User: The target is the enamine deaminase RidA, of the YjgF/YER057c/UK114 family: MPTHPDAPARFRVYQGSTLLGWSALESADPPMGVAFGQFIVAPAYAGLQQQVRALAGASQSGLHLVVHHLDQPVPALGVSIQDYSAECGADAIEITVLGIAYPLYEQLFPQAVAAYQQAMG

The starting design is a 69-residue minibinder: QKSPITLKEFKYNFKRTLNRFQLQFQWLVDEYKKNGLTEDLKRKMKIFEERFKEFLEESAEYFKEVLKQ

A model of the two together, with the target as the first chain:
């Protein structure tokens, strides 16, 4: 199941039980175990936005952000939201996920891993 | 490769990219503290170094173009 029918993208982003938004994590970095992409906000994100902006470029481990795929948490070493929307338009919000281990990384991003392996050849 | 971007666009892209490198650098440091200098970490550190060097070179080239104006 690639995505849920009622979600704008296949990854959901939570703080505790609160849905903050979604991302496709469309930019993958297989050898680093990193993925990032546009962050699509849900209504509850508004309550966190000021804190996110204050932590731009810094660790956001204190926010306890978790990414889910198919209703399962994606173990990761870091999840951070970078919000540039005050300067660069309402859609200029990015999410970065660091430290996704194999084999899960390939399960989540099989096409990106395959493309990287071809480039290595 | 592509047309010169405006200073505003460059500043945004520079800030965004630099923040991603900062997050990755901190992550590599944390991994080193937890697991030591494993072969996997050595490989990731080398990749990080090359990508960061490329970013700095591209940014320096843009500044050179701005200074010619």
């Amino acid at each position: 199941m690639p995505t849920h029918p009622d979600a704008p993208a296949r990854f959901r982003v939570y703080q505790g039980s609160t849905l903050l938004g979604w991302s496709a994590l469309e930019s993958a970095d297989p050898p680093m175990g990193v993925a990032f992409g546009q962050f699509i906000v849900a209504p509850a994100y508004a309550g966190l936005q000021q804190q996110v902006r204050a932590l731009a470029g810094a660790s956001q481990s204190g926010l306890h952000l978790v990414v889910h795929h198919l209703d399962q948490p994606v173990p990761a070493l870091g999840v951070s939201i970078q919000d540039y929307s005050a300067e660069c338009g309402a859609d200029a919000i990015e999410i970065t996920v660091l430290g996704i281990a194999y084999p899960l990384y390939e399960q989540l991003f099989p096409q990106a891993v395959a493309a990287y392996q071809q480039a290595m050849g | 490769q592509k047309s010169p971007i405006t200073l505003k666009e460059f500043k945004y892209n520079f800030k965004r990219t630099l923040n991603r490198f900062q997050l990755q650098f901190q992550w590599l440091v944390d991994e080193y503290k937890k697991n030591g200098l494993t072969e996997d970490l050595k490989r990731k550190m080398k990749i990080f170094e090359e990508r960061f060097k490329e970013f700095l070179e591209e940014s320096a080239e843009y500044f050179k173009e701005v200074l010619k104006q």

Where do they meet?

Model: All the structures and outcomes here are computed predictions rather than measurements. On the binder's first helix, Tyr12, Lys15, Arg16 and Asn19 gather around target Tyr84, while Arg20 pairs with target Glu94. Binder Leu23 rests on target Ser80, and binder Trp27 covers a hydrophobic target patch including Met32, Leu77 and Leu98. The second helix reaches target Asp29, Pro31 and Met32.

User: Is a design with R20W, L23M and R51M likely to gain or lose affinity?

Model: It is predicted to lose a great deal. The substitutions remove the arginines that pair with target Glu94 and Asp29 and replace the leucine against target Ser80. Losing both salt bridges may matter, but no reliable bound arrangement emerges, and the three effects cannot be separated.

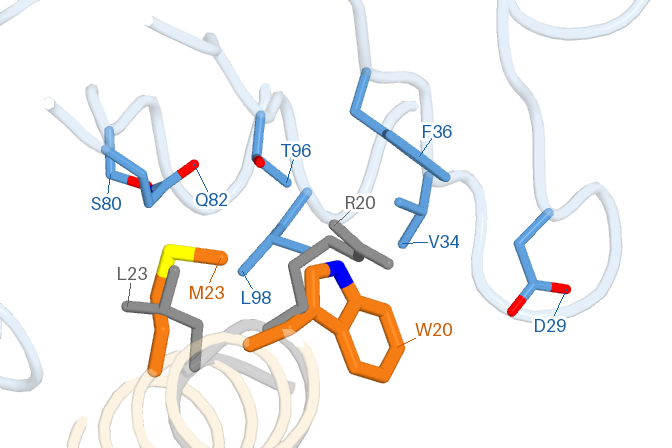
R20W and L23M near target Phe36, Ser80 and Thr96, with old side chains gray, new ones orange and target residues blue. Only one of the repeated predictions is pictured each time, with dashes for its possible hydrogen bonds; the text follows the consensus of the predictions, so the two can differ.

User: What's the binding outcome of N19S?

Model: A large predicted improvement, making this the running best. Serine keeps asparagine's hydrogen bond to target Tyr84. Binder Arg16 leaves that ring, but binder Lys8 and Lys11 reach target Cys88, and binder Tyr12 gains a hydrogen bond to the backbone of target Ile93. The shorter side chain may let the helix settle more favorably.

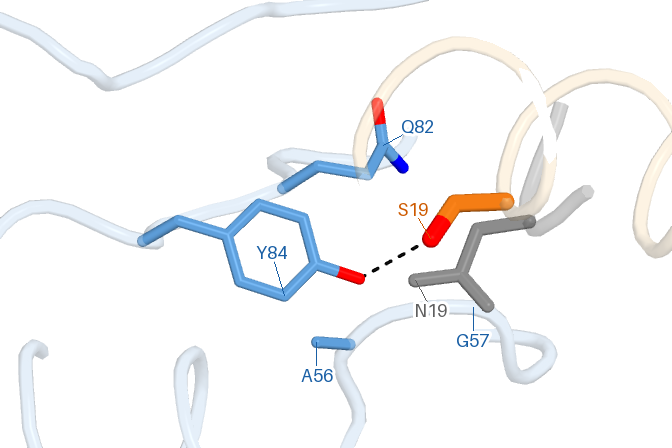
N19S beside target Ala56, Gly57, Gln82 and Tyr84.

User: Is binding enhanced by S19D?

Model: No, it is predicted to be diminished, so serine stays. Aspartate still hydrogen-bonds to target Tyr84 and also touches target Gly57. However, the binder's lysine contacts with target Cys88 and its bond to target Ile93 disappear, suggesting a cost farther along the helix.

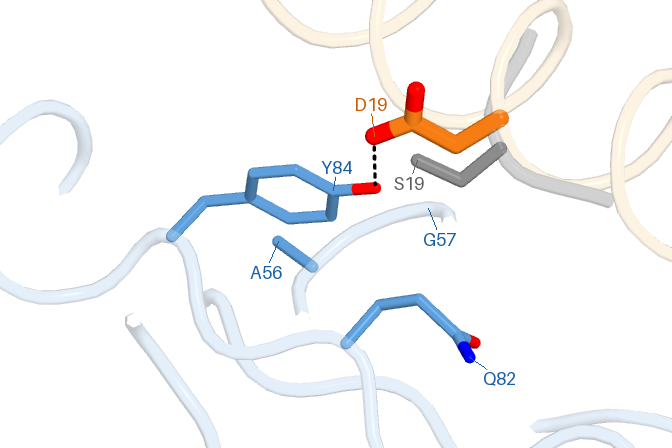
S19D beside target Gly57, Gln82 and Tyr84.

User: Is K15Y likely to gain or lose affinity?

Model: Likely neither; predicted affinity holds, and the running best keeps lysine. Tyrosine gives up the salt bridge to target Glu87 while lying against target Tyr84 and Cys88. Its aromatic packing may compensate for the lost charge pair.

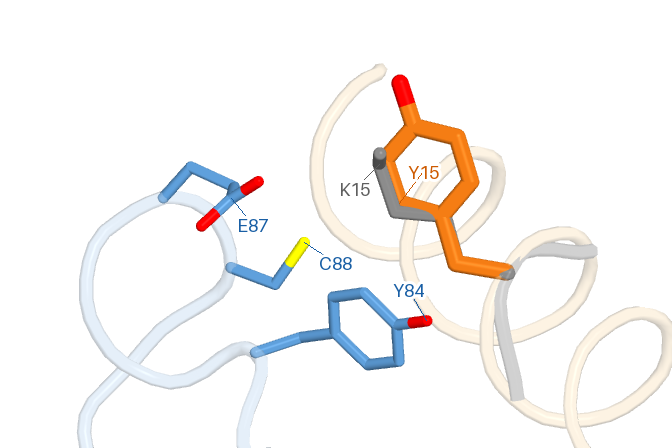
K15Y with target Tyr84, Glu87 and Cys88.

User: What does S19M do to binding?

Model: It brings a large predicted reduction. Methionine reaches target Ala56 and Gly57 but cannot replace serine's hydrogen bond to target Tyr84. Binder Tyr12 also loses its bond to target Ile93, so the longer side chain may disturb how the helix sits.

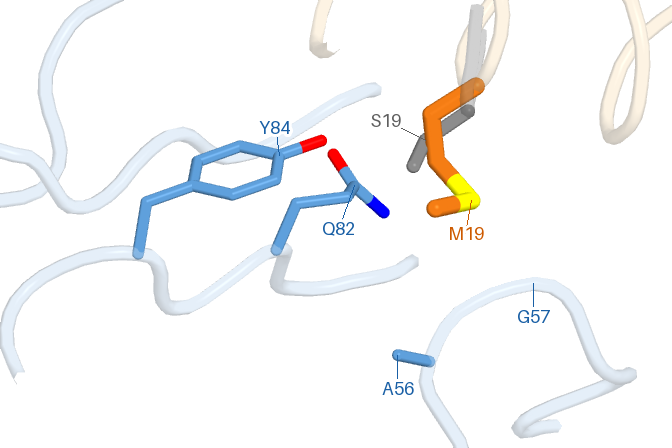
S19M near target Ala56, Gly57 and Tyr84.

User: Do R16K, Q22T and R51D together enhance binding?

Model: No, predicted binding is essentially unaltered, and none is kept. Binder Lys16 preserves the salt bridge to target Glu94, and binder position 22 only grazes target Gly57 either way. Binder Asp51 puts a negative charge beside target Asp29, where arginine makes a salt bridge, and binder Arg20 loses its pairing with target Glu94. The contacts do not explain why this costs so little.

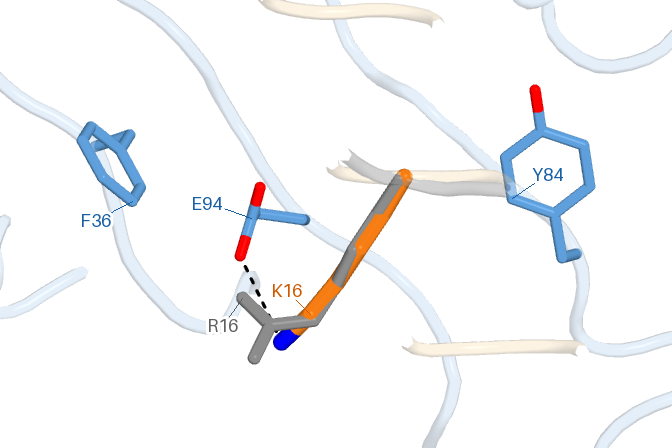
R16K with target Phe36, Tyr84 and Glu94.

User: Assess whether S19F is likely to gain or lose affinity.

Model: It is expected to lose heavily. Phenylalanine contacts target Gly57, Ser80 and Gln82 but has no hydroxyl to bond with target Tyr84. The bond from binder Tyr12 to target Ile93 goes too. The added surface apparently cannot make up for these polar contacts.

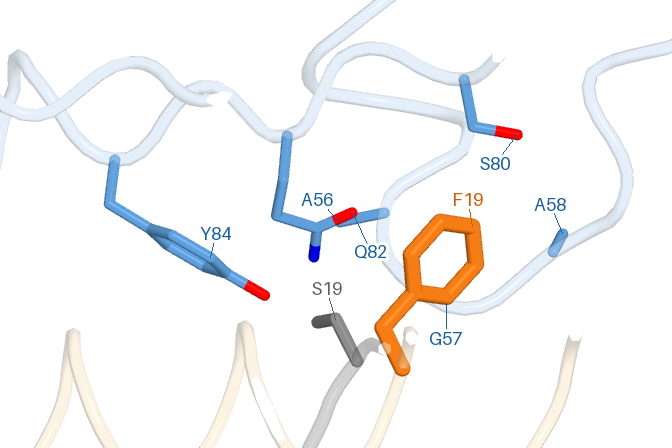
S19F among target Gly57, Ser80, Gln82 and Tyr84.

User: What's the outcome of Y12V, K15E and L23E?

Model: A large reduction in predicted binding, with no dependable placement on the target. Valine removes the ring that lies on target Tyr84, Cys88 and Ala92. One glutamate reverses the charge facing target Glu87, and the other replaces leucine against target Gly57, Ala58 and Ser80. Any of these could hurt.

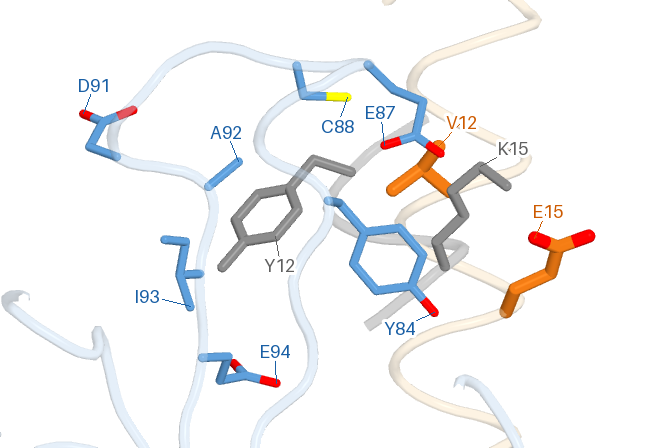
Y12V and K15E near target Tyr84, Glu87, Cys88 and Ala92.

User: Is binding enhanced by R16N?

Model: No, it is expected to weaken. Asparagine touches target Tyr84 and hydrogen-bonds to target Glu94, but the salt bridge is gone, as is binder Tyr12's bond to target Ile93. Since the design containing Lys16 holds its ground, positive charge seems useful at this binder position.

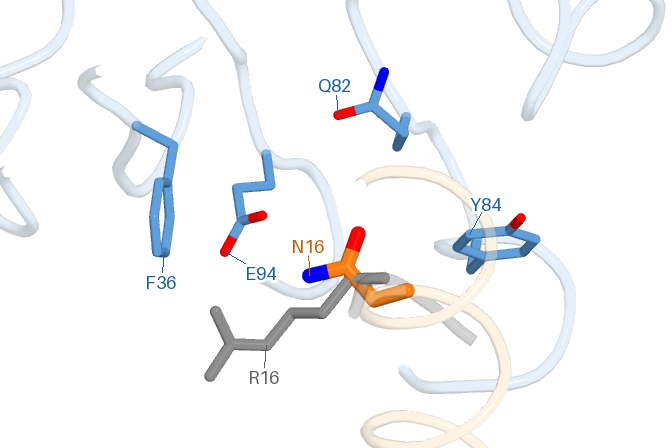
R16N with target Phe36, Tyr84 and Glu94.

User: Is the Y12K design predicted to gain or lose affinity?

Model: Its predicted affinity falls sharply. Tyrosine fits against target Tyr84, Cys88 and Ala92 and bonds to the backbone of target Ile93, whereas lysine retains only the Cys88 contact. A flexible, charged chain seems a poor replacement for a broad ring tipped with a hydroxyl.

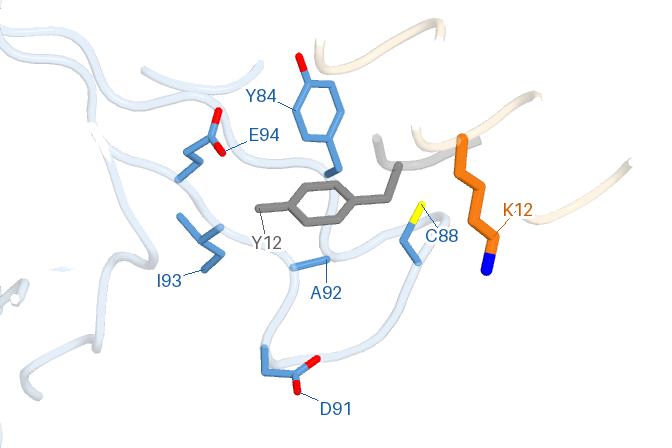
Y12K beside target Tyr84, Cys88, Ala92 and Ile93.

User: What's the binding outcome of S19Y?

Model: A large predicted reduction. Tyrosine spreads over target Ala56, Gly57, Gln82 and Tyr84, yet does not reproduce serine's hydrogen bond, presumably because its hydroxyl sits too far out. As with methionine and phenylalanine, the binder's bond to target Ile93 is lost.

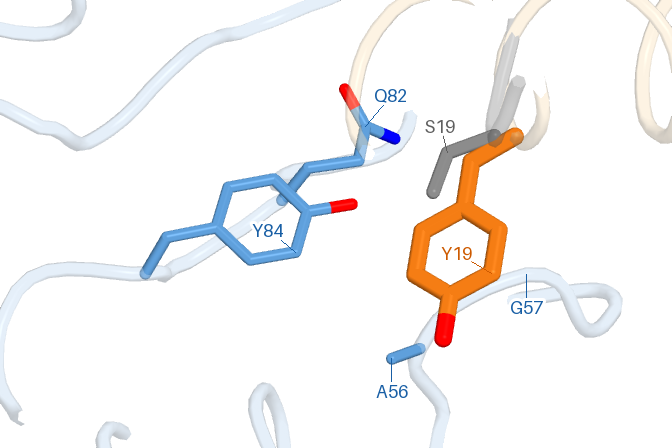
S19Y among target Ala56, Gly57, Gln82 and Tyr84.

User: Does L23F enhance binding?

Model: No, modelled binding is diminished. Leucine touches target Gly57, Ala58 and Ser80. Phenylalanine leaves the first two for target Gly78, Val79, Thr96 and Leu98, while binder Trp27 loses touch with target Gly99. The ring may be too bulky to sit where leucine does. N19S alone remains the running best.

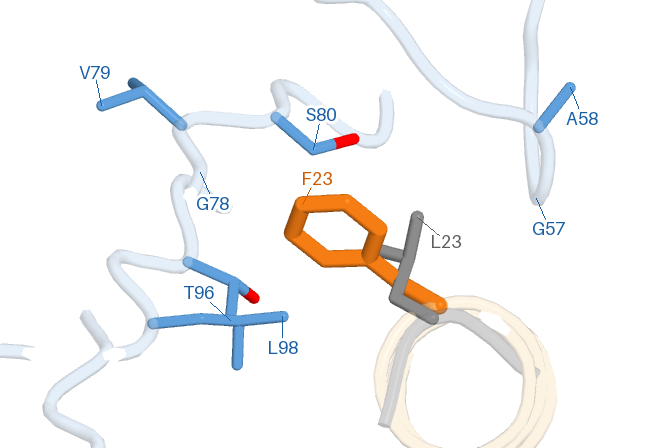
L23F with target Gly57, Ala58, Ser80, Thr96 and Leu98.

User: Is F21L likely to gain or lose affinity?

Model: It is predicted to gain, and it joins Ser19 in the running best. Neither side chain at binder position 21 makes consistent contact with the target, so the interface does not explain the result. An effect on the binder's own packing is possible.

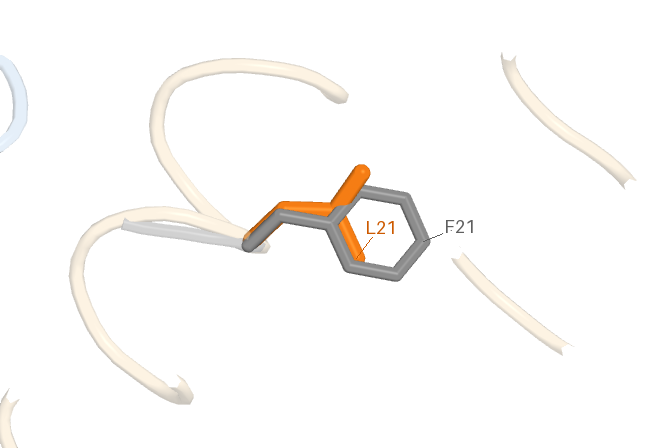
F21L on the binder, with no target residue close enough to draw.

User: What's the outcome of S19D with Leu21 in place?

Model: A reduction in predicted binding, so serine stays. Aspartate keeps the hydrogen bond to target Tyr84 and adds contact with target Gly57, while binder Lys15 gains a salt bridge to target Glu87. These gains do not account for the decline, though partly burying a charge could carry a cost.

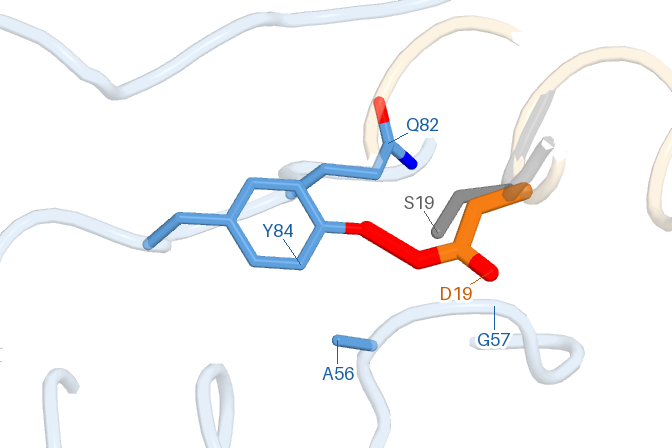
S19D near target Ala56, Gly57, Gln82 and Tyr84.

User: Is binding enhanced by K15L, R20K and L23R?

Model: No, it is predicted to be greatly diminished, and the bound arrangement becomes uncertain. In the running best, Lys15 lies on target Tyr84, Arg20 spans target Phe36, Thr96 and Glu94, and Leu23 meets target Gly57, Ala58 and Ser80. A long, charged arginine may suit that last spot poorly, but its effect is not isolated.

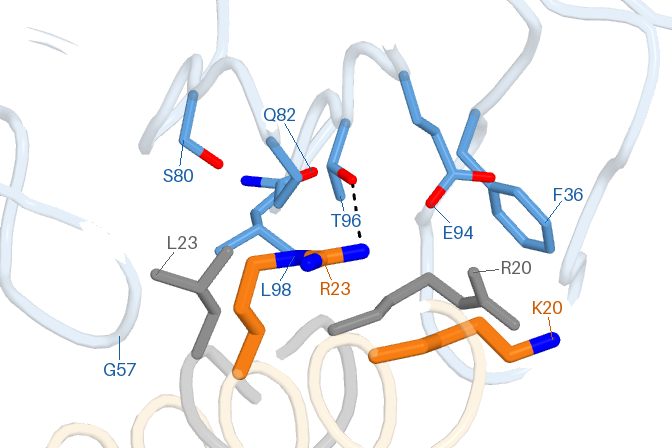
L23R and R20K near target Phe36, Gly57, Ser80 and Glu94.

User: Assess whether S19D, Q24T and Y62Q together are likely to gain or lose affinity.

Model: They are expected to gain, and all three enter the running best. Binder Asp19 keeps the hydrogen bond to target Tyr84 and fits against target Gly57, Gln82 and Tyr84. Binder Thr24, like the glutamine it replaces, only brushes target Met32 and Leu98, and binder position 62 has no stable target contact either way. Binder Leu28 now reaches target Met32. Since S19D alone is unfavorable, the gain seems to depend on one or both of its companions.

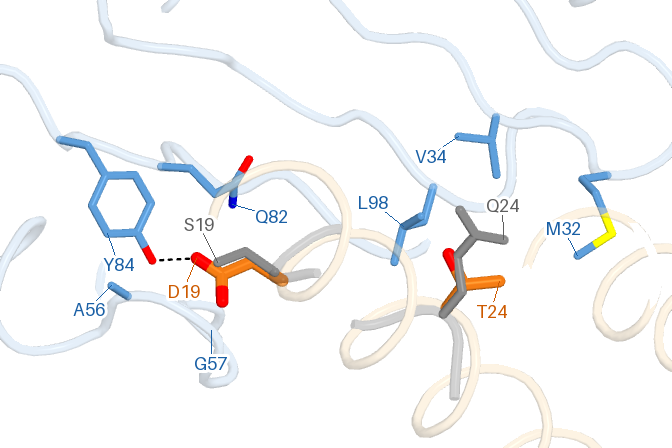
S19D and Q24T with target Met32, Gly57, Gln82, Tyr84 and Leu98.

User: What's the binding outcome of D19N?

Model: A predicted reduction, so aspartate stays. Asparagine still bonds to target Tyr84 but loses contact with target Gln82. Binder Tyr12 also loses its bond to target Ile93, which may outweigh the salt bridge gained between binder Lys15 and target Glu87.

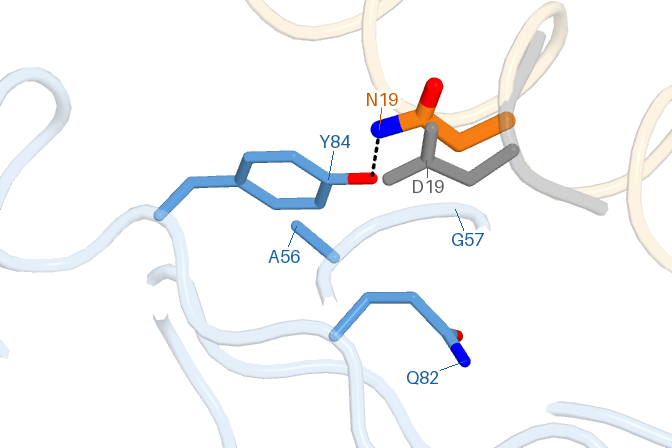
D19N beside target Gly57, Gln82 and Tyr84.

User: Does D19M enhance binding?

Model: No, it is expected to diminish binding. Methionine touches target Ala56, Gly57 and Gln82 but gives up both packing and hydrogen bonding with target Tyr84. The binder's bond to target Ile93 again disappears, consistent with this spot preferring a short, polar side chain.

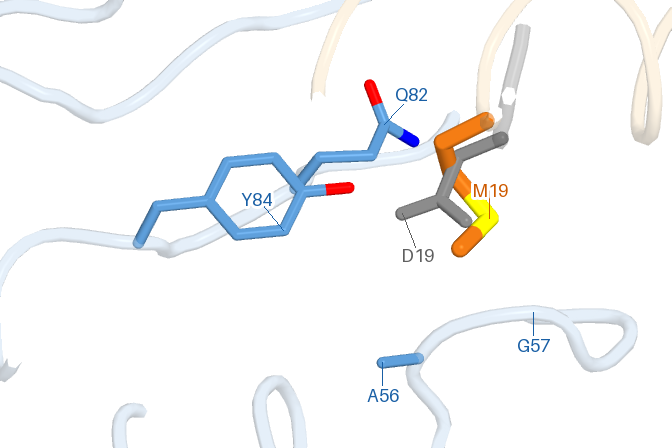
D19M near target Ala56, Gly57, Gln82 and Tyr84.

User: Which design is best overall?

Model: The one that differs from the start by N19D, F21L, Q24T and Y62Q: QKSPITLKEFKYNFKRTLDRLQLTFQWLVDEYKKNGLTEDLKRKMKIFEERFKEFLEESAEQFKEVLKQ

It is predicted to bind far better than the starting design, and its interface is modelled with confidence.

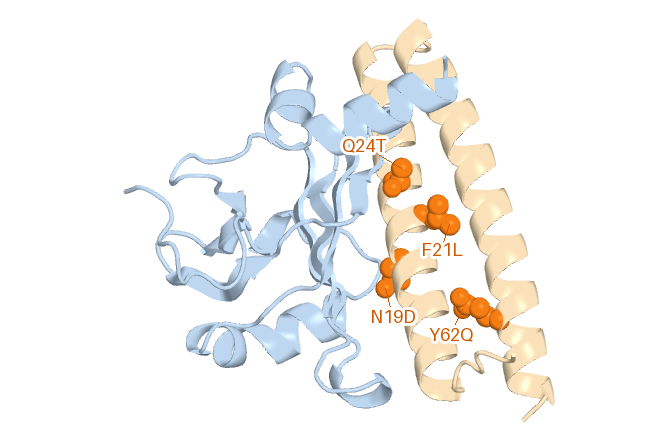
The whole final complex, with the target pale blue, the binder pale orange and side chains that differ from the start as orange spheres.

User: What does this target want from a binder?

Model: The predictions favor tyrosine at binder position 12, with its ring against target Tyr84, Cys88 and Ala92 and a hydrogen bond to the backbone of target Ile93. At binder position 19, they favor a short hydrogen-bonding partner for target Tyr84. Serine leads in direct comparisons, while aspartate does well alongside binder Thr24 and Gln62. They also favor a positive charge at binder position 16, facing target Glu94, and leucine over phenylalanine at binder positions 21 and 23.

The best design also keeps binder Arg20 at target Glu94, hydrophobic binder Trp27 and Ile47 around target Met32, and binder Arg51 at target Asp29, although none is varied alone. Binder position 15 accepts lysine or tyrosine.

The predictions argue against bulky side chains at binder position 19, losing the ring at 12 and, less certainly, placing a charge at 23. Touching more of the target is no guarantee of better predicted binding, especially when it costs the hydrogen bonds to target Tyr84 and Ile93.